# A minibinder on the surface of a bacterial oxidase-family protein

The surface covered by this 72-residue minibinder combines a C-terminal helix, the edge of a sheet and several loops. It belongs to a bacterial pyridoxamine 5'-phosphate oxidase N-terminal domain-containing protein. All structures and binding changes described here are computed predictions, not observations.

Target sequence: MDDELPHWTHGTVCILATGGEGPHAIPVSTAVRTSETRIVLALGARRGSLRRLREDPRVALTVLAAGDVAFTAHGTAQVVADPLPGLDGVVGVEINVERVSSHKRPTFSIADGVAWGWADDEARERDAAVRSALLTL

Starting binder sequence: SSFEEDLAFARRLLRRAEESGSEDDVRAFLLEALRLFSGGMKAVGDTPENRRVNALMDEAFALRARIRAARQ

Here is the predicted structure of the unmutated complex.
């Protein structure tokens, strides 16, 4: 069965797709795999993706990373912390994974994911605090 | 030398969590595990080192699930 959730590494940029009034997608870098069927991630409280998933909980998360990691997890999202402990304006979201679609093909390899970094130490420290709070979920 | 030493330290944190049954100890391990991924805050993909870290994280989340279930 193809519904086992693959692994990815800390900081992998994923694409979160939400519906509601129409297709909407944003990059997210906080997604943590906490079980074969569970992903947690953080969203800013004013993000359009948050409003959309409250109206229509069906979401998809697409992951492309080095080592031929290429898949989309489909599932339903629920707000599980509003706000994340100690972090005003940041919401914790759980995705219950219902199906995984592999995009891996024998005709290509994925050499790299998205390289990125924080602009300064204050931004890095804020992100670390977000990730630390997420791990409590 | 550094990755193996850091991984050994992380394993000791996980063992402590197993012995204590404390979610705080699991969280301490998880924070150390996140630091061990190659490339830190950047996506670096599927490496032998990252696979070893992910295996320990799977163990930690499974332990946490058992701790939470036992509290019910």
């Amino acid at each position: 069965m193809d519904d086992e959730l693959p692994h990815w590494t800390h900081g992998t940029v994923c694409i979160l797709a939400t519906g509601g009034e129409g297709p909407h997608a944003i990059p997210v870098s906080t997604a943590v795999r906490t079980s074969e069927t569970r992903i947690v991630l953080a969203l800013g409280a004013r993000r359009g993706s948050l409003r959309r998933l409250r109206e229509d909980p069906r979401v998809a998360l697409t992951v492309l990373a080095a080592g031929d990691v290429a898949f989309t997890a489909h599932g339903t999202a629920q707000v599980v912390a509003d706000p994340l402990p100690g972090l005003d304006g940041v919401v914790g979201v759980e995705i219950n994974v219902e199906r995984v679609s592999s995009h891996k093909r024998p005709t290509f390899s994925i050499a790299d994911g998205v390289a990125w970094g924080w602009a300064d130490d204050e931004a890095r420290e804020r992100d670390a605090a977000v990730r630390s709070a997420l791990l409590t979920l | 030398s550094s990755f193996e030493e850091d991984l050994a330290f992380a394993r000791r944190l996980l063992r402590r969590a197993e012995e204590s049954g404390s979610e705080d100890d699991v969280r301490a391990f998880l924070l150390e595990a996140l630091r061990l991924f190659s490339g830190g805050m950047k996506a670096v993909g599927d490496t032998p080192e990252n696979r070893r870290v992910n295996a320990l994280m799977d163990e930690a989340f499974a332990l946490r699930a058992r701790i939470r279930a036992a509290r019910q």

At the start, the binder's second helix lies against target Ser132 and Leu135, its third helix runs from target His7 to Leu137, and the loop between them reaches target Trp116 and Ala66. Each trial makes replacements in the reference, the best design so far, and is compared with it.

## The binder's loop and the target's sheet edge

In the first trial, Ala43Phe leaves predicted binding about the same and is not kept. The binder's alanine rests on target Thr12, whereas the larger ring reaches His10 and Gly11. Binder Phe37 loses its own contact with His10, so the ring may simply trade one interaction for another.

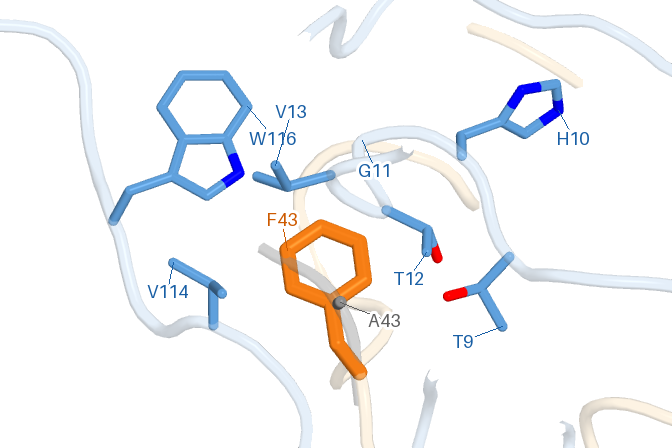
Ala43Phe near target His10, Gly11 and Thr12, with the old side chain gray, the new one orange and target residues blue. The close-ups each come from a single predicted structure, whose polar contacts are dashed; the text goes by what most predictions agree on, which may be fewer bonds.

Met41Glu + Phe61Asn is predicted to bind worse. In the binder's loop, methionine covers target Trp116 and Trp118, while glutamate only grazes Thr9. On the third helix, asparagine hydrogen-bonds to the backbone of target Thr34 but gives up phenylalanine's contact with Val32. The pose shifts, and lost nonpolar packing at either position could explain the decline.

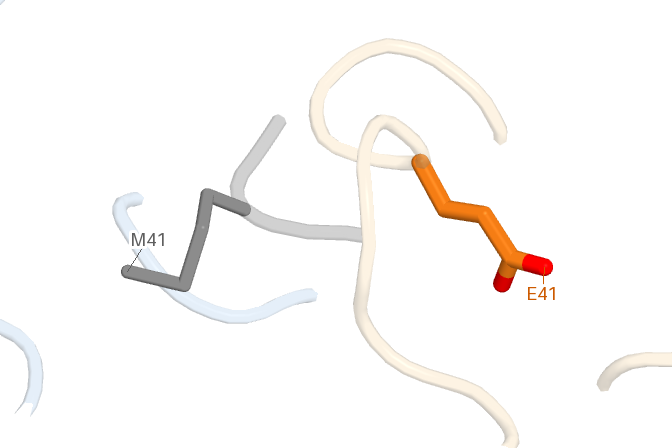
Met41Glu, with the old binder laid onto the new pose and no target residue near enough to draw.

Lys42Leu makes no appreciable difference to predicted binding, so lysine stays. It only brushes target Trp116 and Gly117, and leucine finds no lasting partner. Although the pose shifts, this loop side chain seems to contribute little.

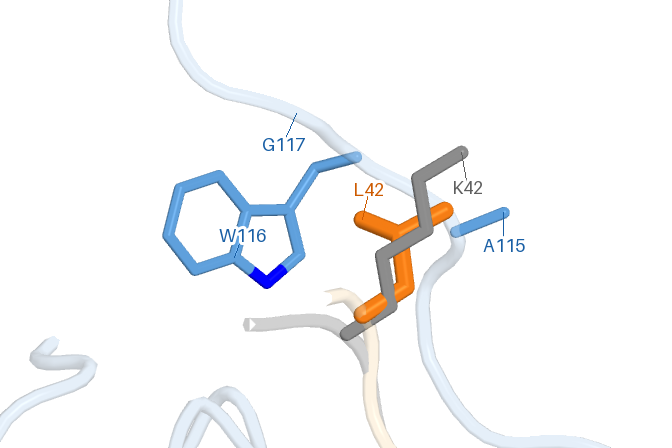
Lys42Leu beside target Ala115, Trp116 and Gly117.

Met41Ser + Gly45Ser is expected to be a stronger binder and becomes the reference. Binder Ser41 gives up methionine's packing against the tryptophans. Ser45, where glycine made only glancing contact, settles against target Trp8 and Thr9 and hydrogen-bonds to the Ala66 backbone. This attachment may outweigh the loss, but the pose moves and neither replacement is tested alone.

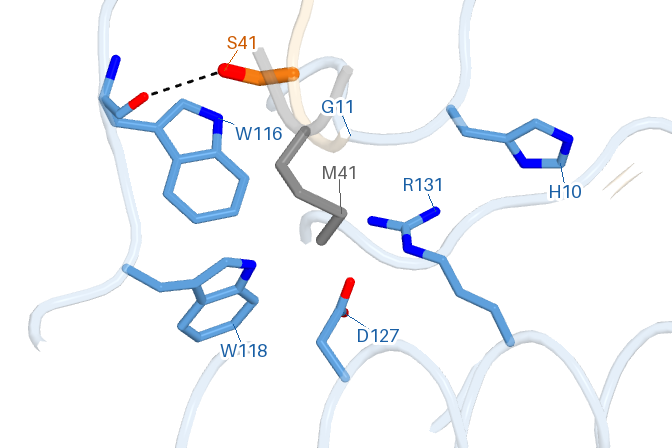
Met41Ser near target His10, Gly11, Trp116 and Trp118.

With Lys42His + Phe61Trp, the design is predicted to bind worse. Binder residue 42 remains marginal. Tryptophan keeps phenylalanine's contacts with target Thr34 and Leu135 and adds a hydrogen bond to the Arg33 backbone. However, binder Leu34 loses target Ser132 and binder Ser45 loses target Thr9, perhaps because the bulkier ring disturbs the fit elsewhere.

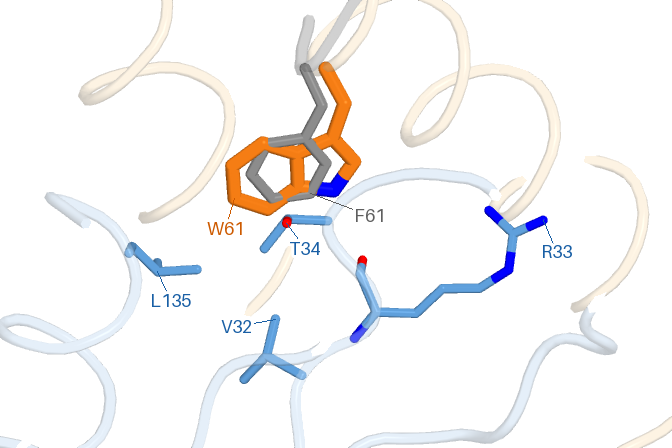
Phe61Trp among target Val32, Arg33, Thr34 and Leu135.

Ala43Asp + Ser45Glu is expected to be a much weaker binder. The pose shifts and neither acid holds a contact. Alanine's light touch near target Asp112 disappears, along with serine's packing and its bond to target Ala66. Repulsion from Asp112, or the cost of stripping water from carboxylates, may contribute.

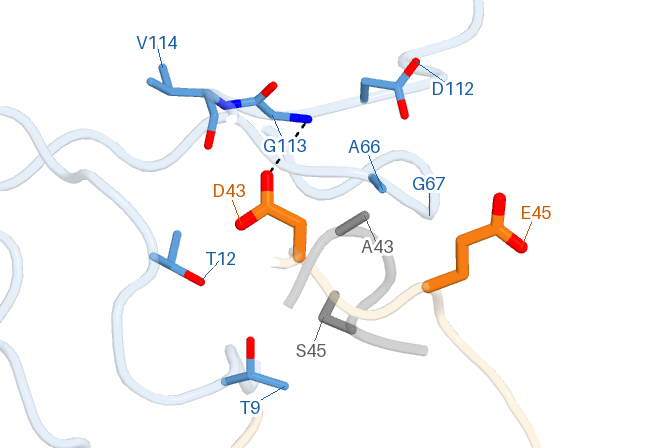
Ala43Asp + Ser45Glu near target Thr9, Ala66 and Asp112.

Ala43Phe + Asn54Ser is predicted to bind far better, and both replacements are carried forward. In a shifted pose, phenylalanine lies against target Trp116 and Gly117, a suitable surface for an aromatic ring. On the third helix, residue 54 leaves target His7 for Thr9 and hydrogen-bonds to the His10 backbone. Binder Phe37 gains target His10 and Arg131, and binder Ser38 gains Trp118, although the salt bridge from binder Asp58 to target Arg33 is lost. Since Ala43Phe alone is neutral in the starting design, the gain may depend on Ser54, the altered loop or their combination with the ring.

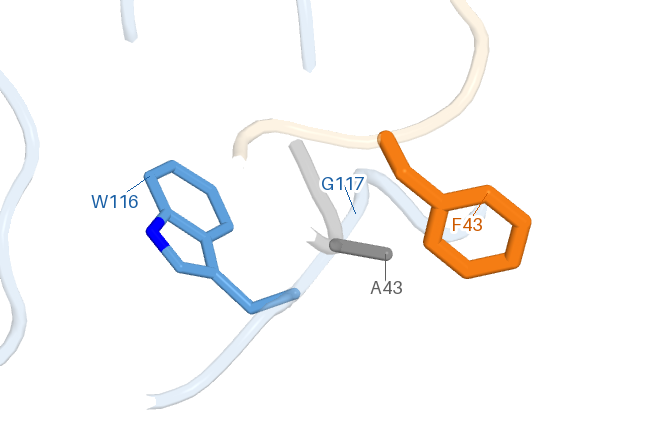
Ala43Phe beside target Trp116 and Gly117, with the old binder laid onto the new pose.

## Along the target's C-terminal helix

Arg64Leu + Arg68Ser is predicted to bind far worse. In the reference, these third-helix arginines hydrogen-bond to the target backbone, Arg64 at Leu135 and both at Leu137. The variant cannot be placed reliably, so its contacts are unknown. Exposed carbonyls at a helix end suit long, positive hydrogen-bond donors, which may outweigh repulsion from nearby target Arg38.

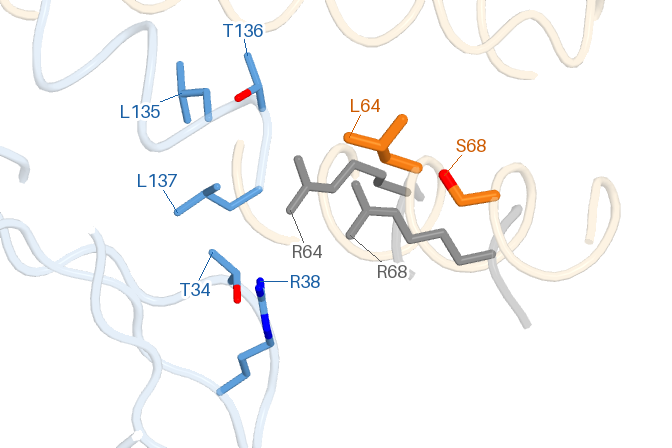
Arg64Leu + Arg68Ser near target Arg38, Leu135, Thr136 and Leu137.

Ser38Met gives a design expected to be a stronger binder, which becomes the reference. Serine on the second helix reaches only target Trp118. Methionine keeps that contact, extends to Arg124 and Ala128, and makes a backbone hydrogen bond with Arg124. Its flexible, nonpolar side chain plausibly fills the space between the tryptophan and the target helix.

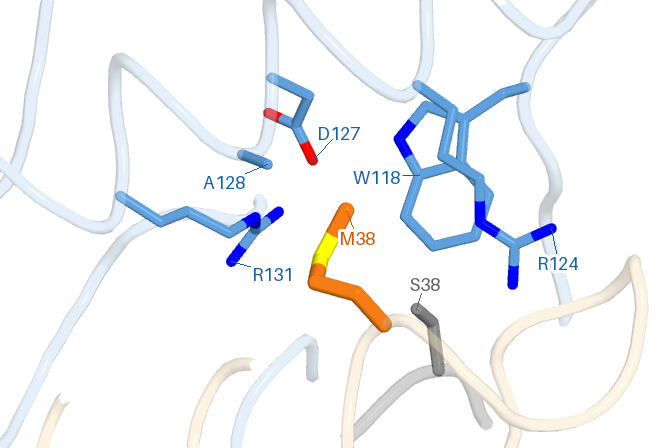
Ser38Met among target Trp118, Arg124 and Ala128.

Leu30Ser, also on the second helix, is predicted to bind worse. Both side chains merely skim target Leu135, so local contacts do not explain the result. Binder Arg68 does lose a hydrogen bond to the backbone of target Thr136, and serine may support the binder's helix less well than leucine.

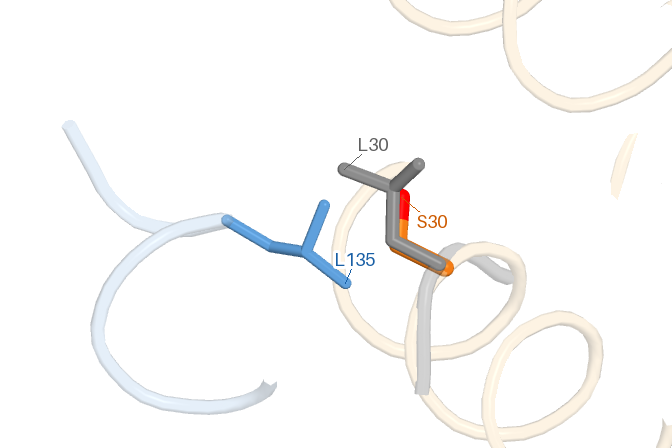
Leu30Ser beside target Leu135.

A much weaker binder is expected from Met38Gly. Glycine retains none of methionine's contacts with target Trp118, Arg124 and Ala128, and neighboring binder Phe37 comes away from target His10, Gly11 and Arg131. This single replacement suggests that methionine both fills space and steadies its neighbor, though glycine may also loosen the helix.

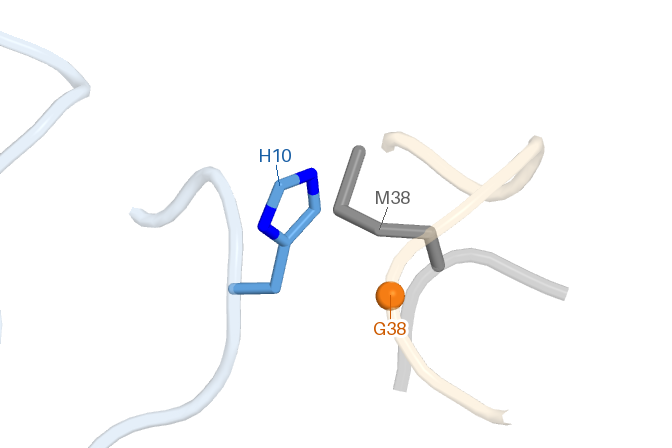
Met38Gly with target His10, the old binder laid onto the new pose.

Met57Tyr + Arg64Tyr is predicted to bind far worse. Binder Met57 on the third helix fits against target His10 and Leu135 in the reference, but the variant has no dependable pose. A rigid ring may crowd that site, and tyrosine at 64 is unlikely to reproduce arginine's bonds to the target backbone.

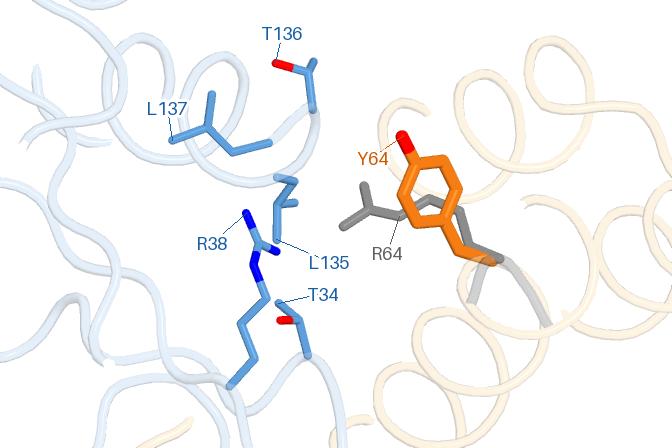
Arg64Tyr near target Thr34, Leu135 and Leu137, with the variant laid onto the reference pose.

For Ser54Asn + Arg64His, the prediction is again a much weaker binder. Its placement is uncertain. The pair removes the serine that bonds to target His10 and shortens the side chain reaching target Leu135 and Leu137, and either change could be responsible.

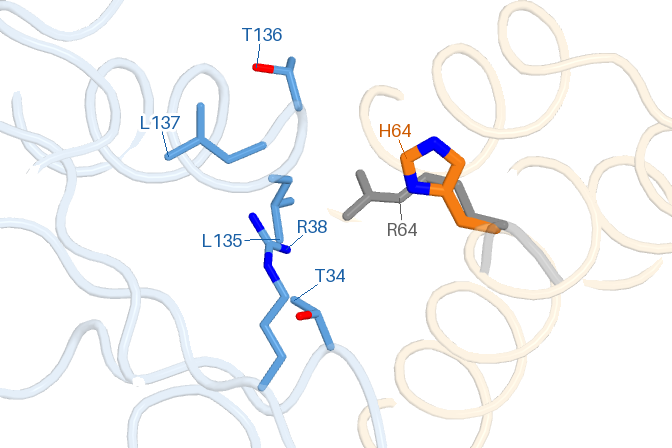
Arg64His near target Arg38, Leu135 and Leu137, with the variant laid onto the reference pose.

Leu30Ala + Met38Gly is likewise predicted to bind far worse, and no trustworthy complex emerges. It trims a side chain at the margin of target Leu135 and removes the one covering Trp118 and Ala128. Met38Gly is very costly alone, so the part played by alanine remains unclear.

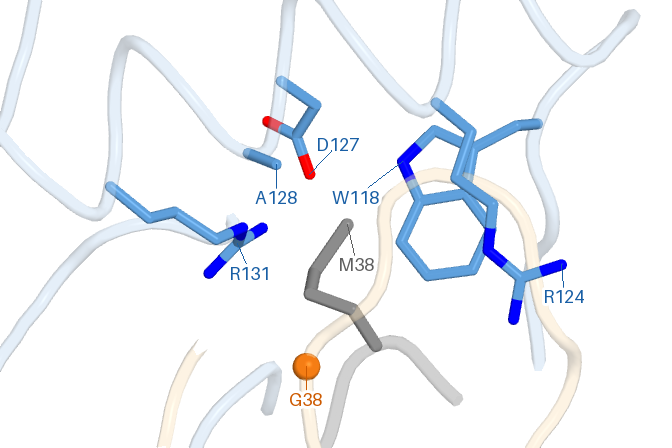
Met38Gly near target Trp118, Arg124 and Ala128, with the variant laid onto the reference pose.

## Across the target's loops

Asp46Met + Ser54Thr is expected to be a much weaker binder. Residue 46 in the binder's loop moves from target Ala66 to Trp8 and Thr9. Threonine meets target His7, losing serine's contact with Thr9 and its bond to His10. Binder Phe43 gains contacts, but Phe37 loses some, and binder Val44 loses its backbone hydrogen bond with target Trp116. Threonine's extra methyl may fit poorly, or methionine may pull the loop out of register.

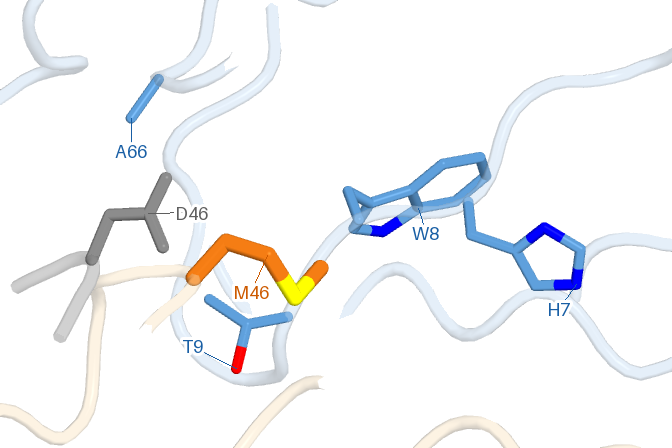
Asp46Met near target His7, Trp8, Thr9 and Ala66.

Phe43Leu + Asp46Ser is predicted to bind about as well as the reference, which stays unchanged. Leucine rests on target Trp116 as phenylalanine does, while serine keeps only a light touch on aspartate's partner, target Ala66. Neither an aromatic ring at 43 nor a charge at 46 appears essential.

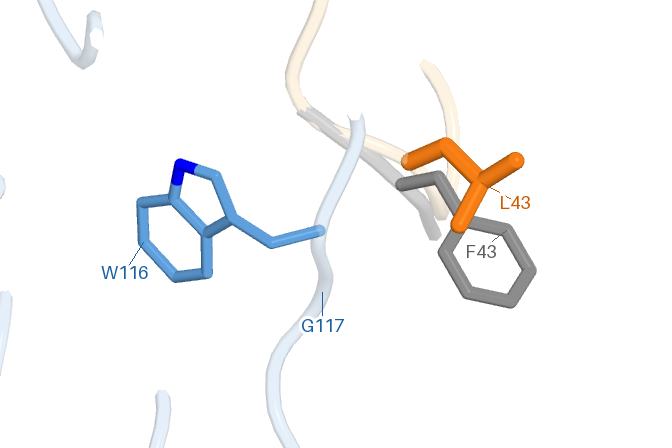
Phe43Leu beside target Trp116 and Gly117.

## The whole interface

The best design carries Ser38Met + Met41Ser + Ala43Phe + Gly45Ser + Asn54Ser and is predicted to bind far better than the starting binder, with a confidently modelled interface.

Final binder sequence: SSFEEDLAFARRLLRRAEESGSEDDVRAFLLEALRLFMGGSKFVSDTPENRRVSALMDEAFALRARIRAARQ

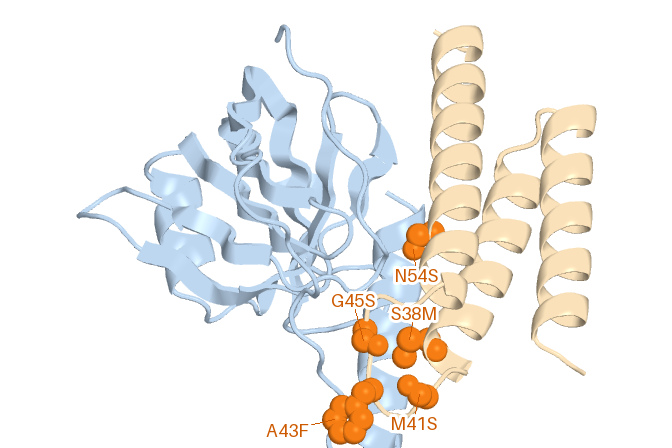
The final complex, with the target pale blue, the binder pale orange and side chains that differ from the start as orange spheres.

The predictions favor a long nonpolar side chain at binder position 38, against target Trp118 and Ala128, and phenylalanine or leucine at 43, against target Trp116. They also favor serine at 54, bonding to the backbone of target His10, and arginine at 64, alongside Arg68, at the end of the target helix. The evidence for these polar residues, as for the serines at 41 and 45, comes only from paired replacements. Binder Leu34, Phe37, Val44, Met57 and Phe61 supply much of the surrounding nonpolar contact, and Leu30 is worth keeping despite its marginal position.

The predictions disfavor glycine at 38 and serine at 30. With less certainty about individual causes, they also argue against new acids at 41, 43 and 45, asparagine or tryptophan at 61, side chains larger than serine at 54, and the loss of Arg64.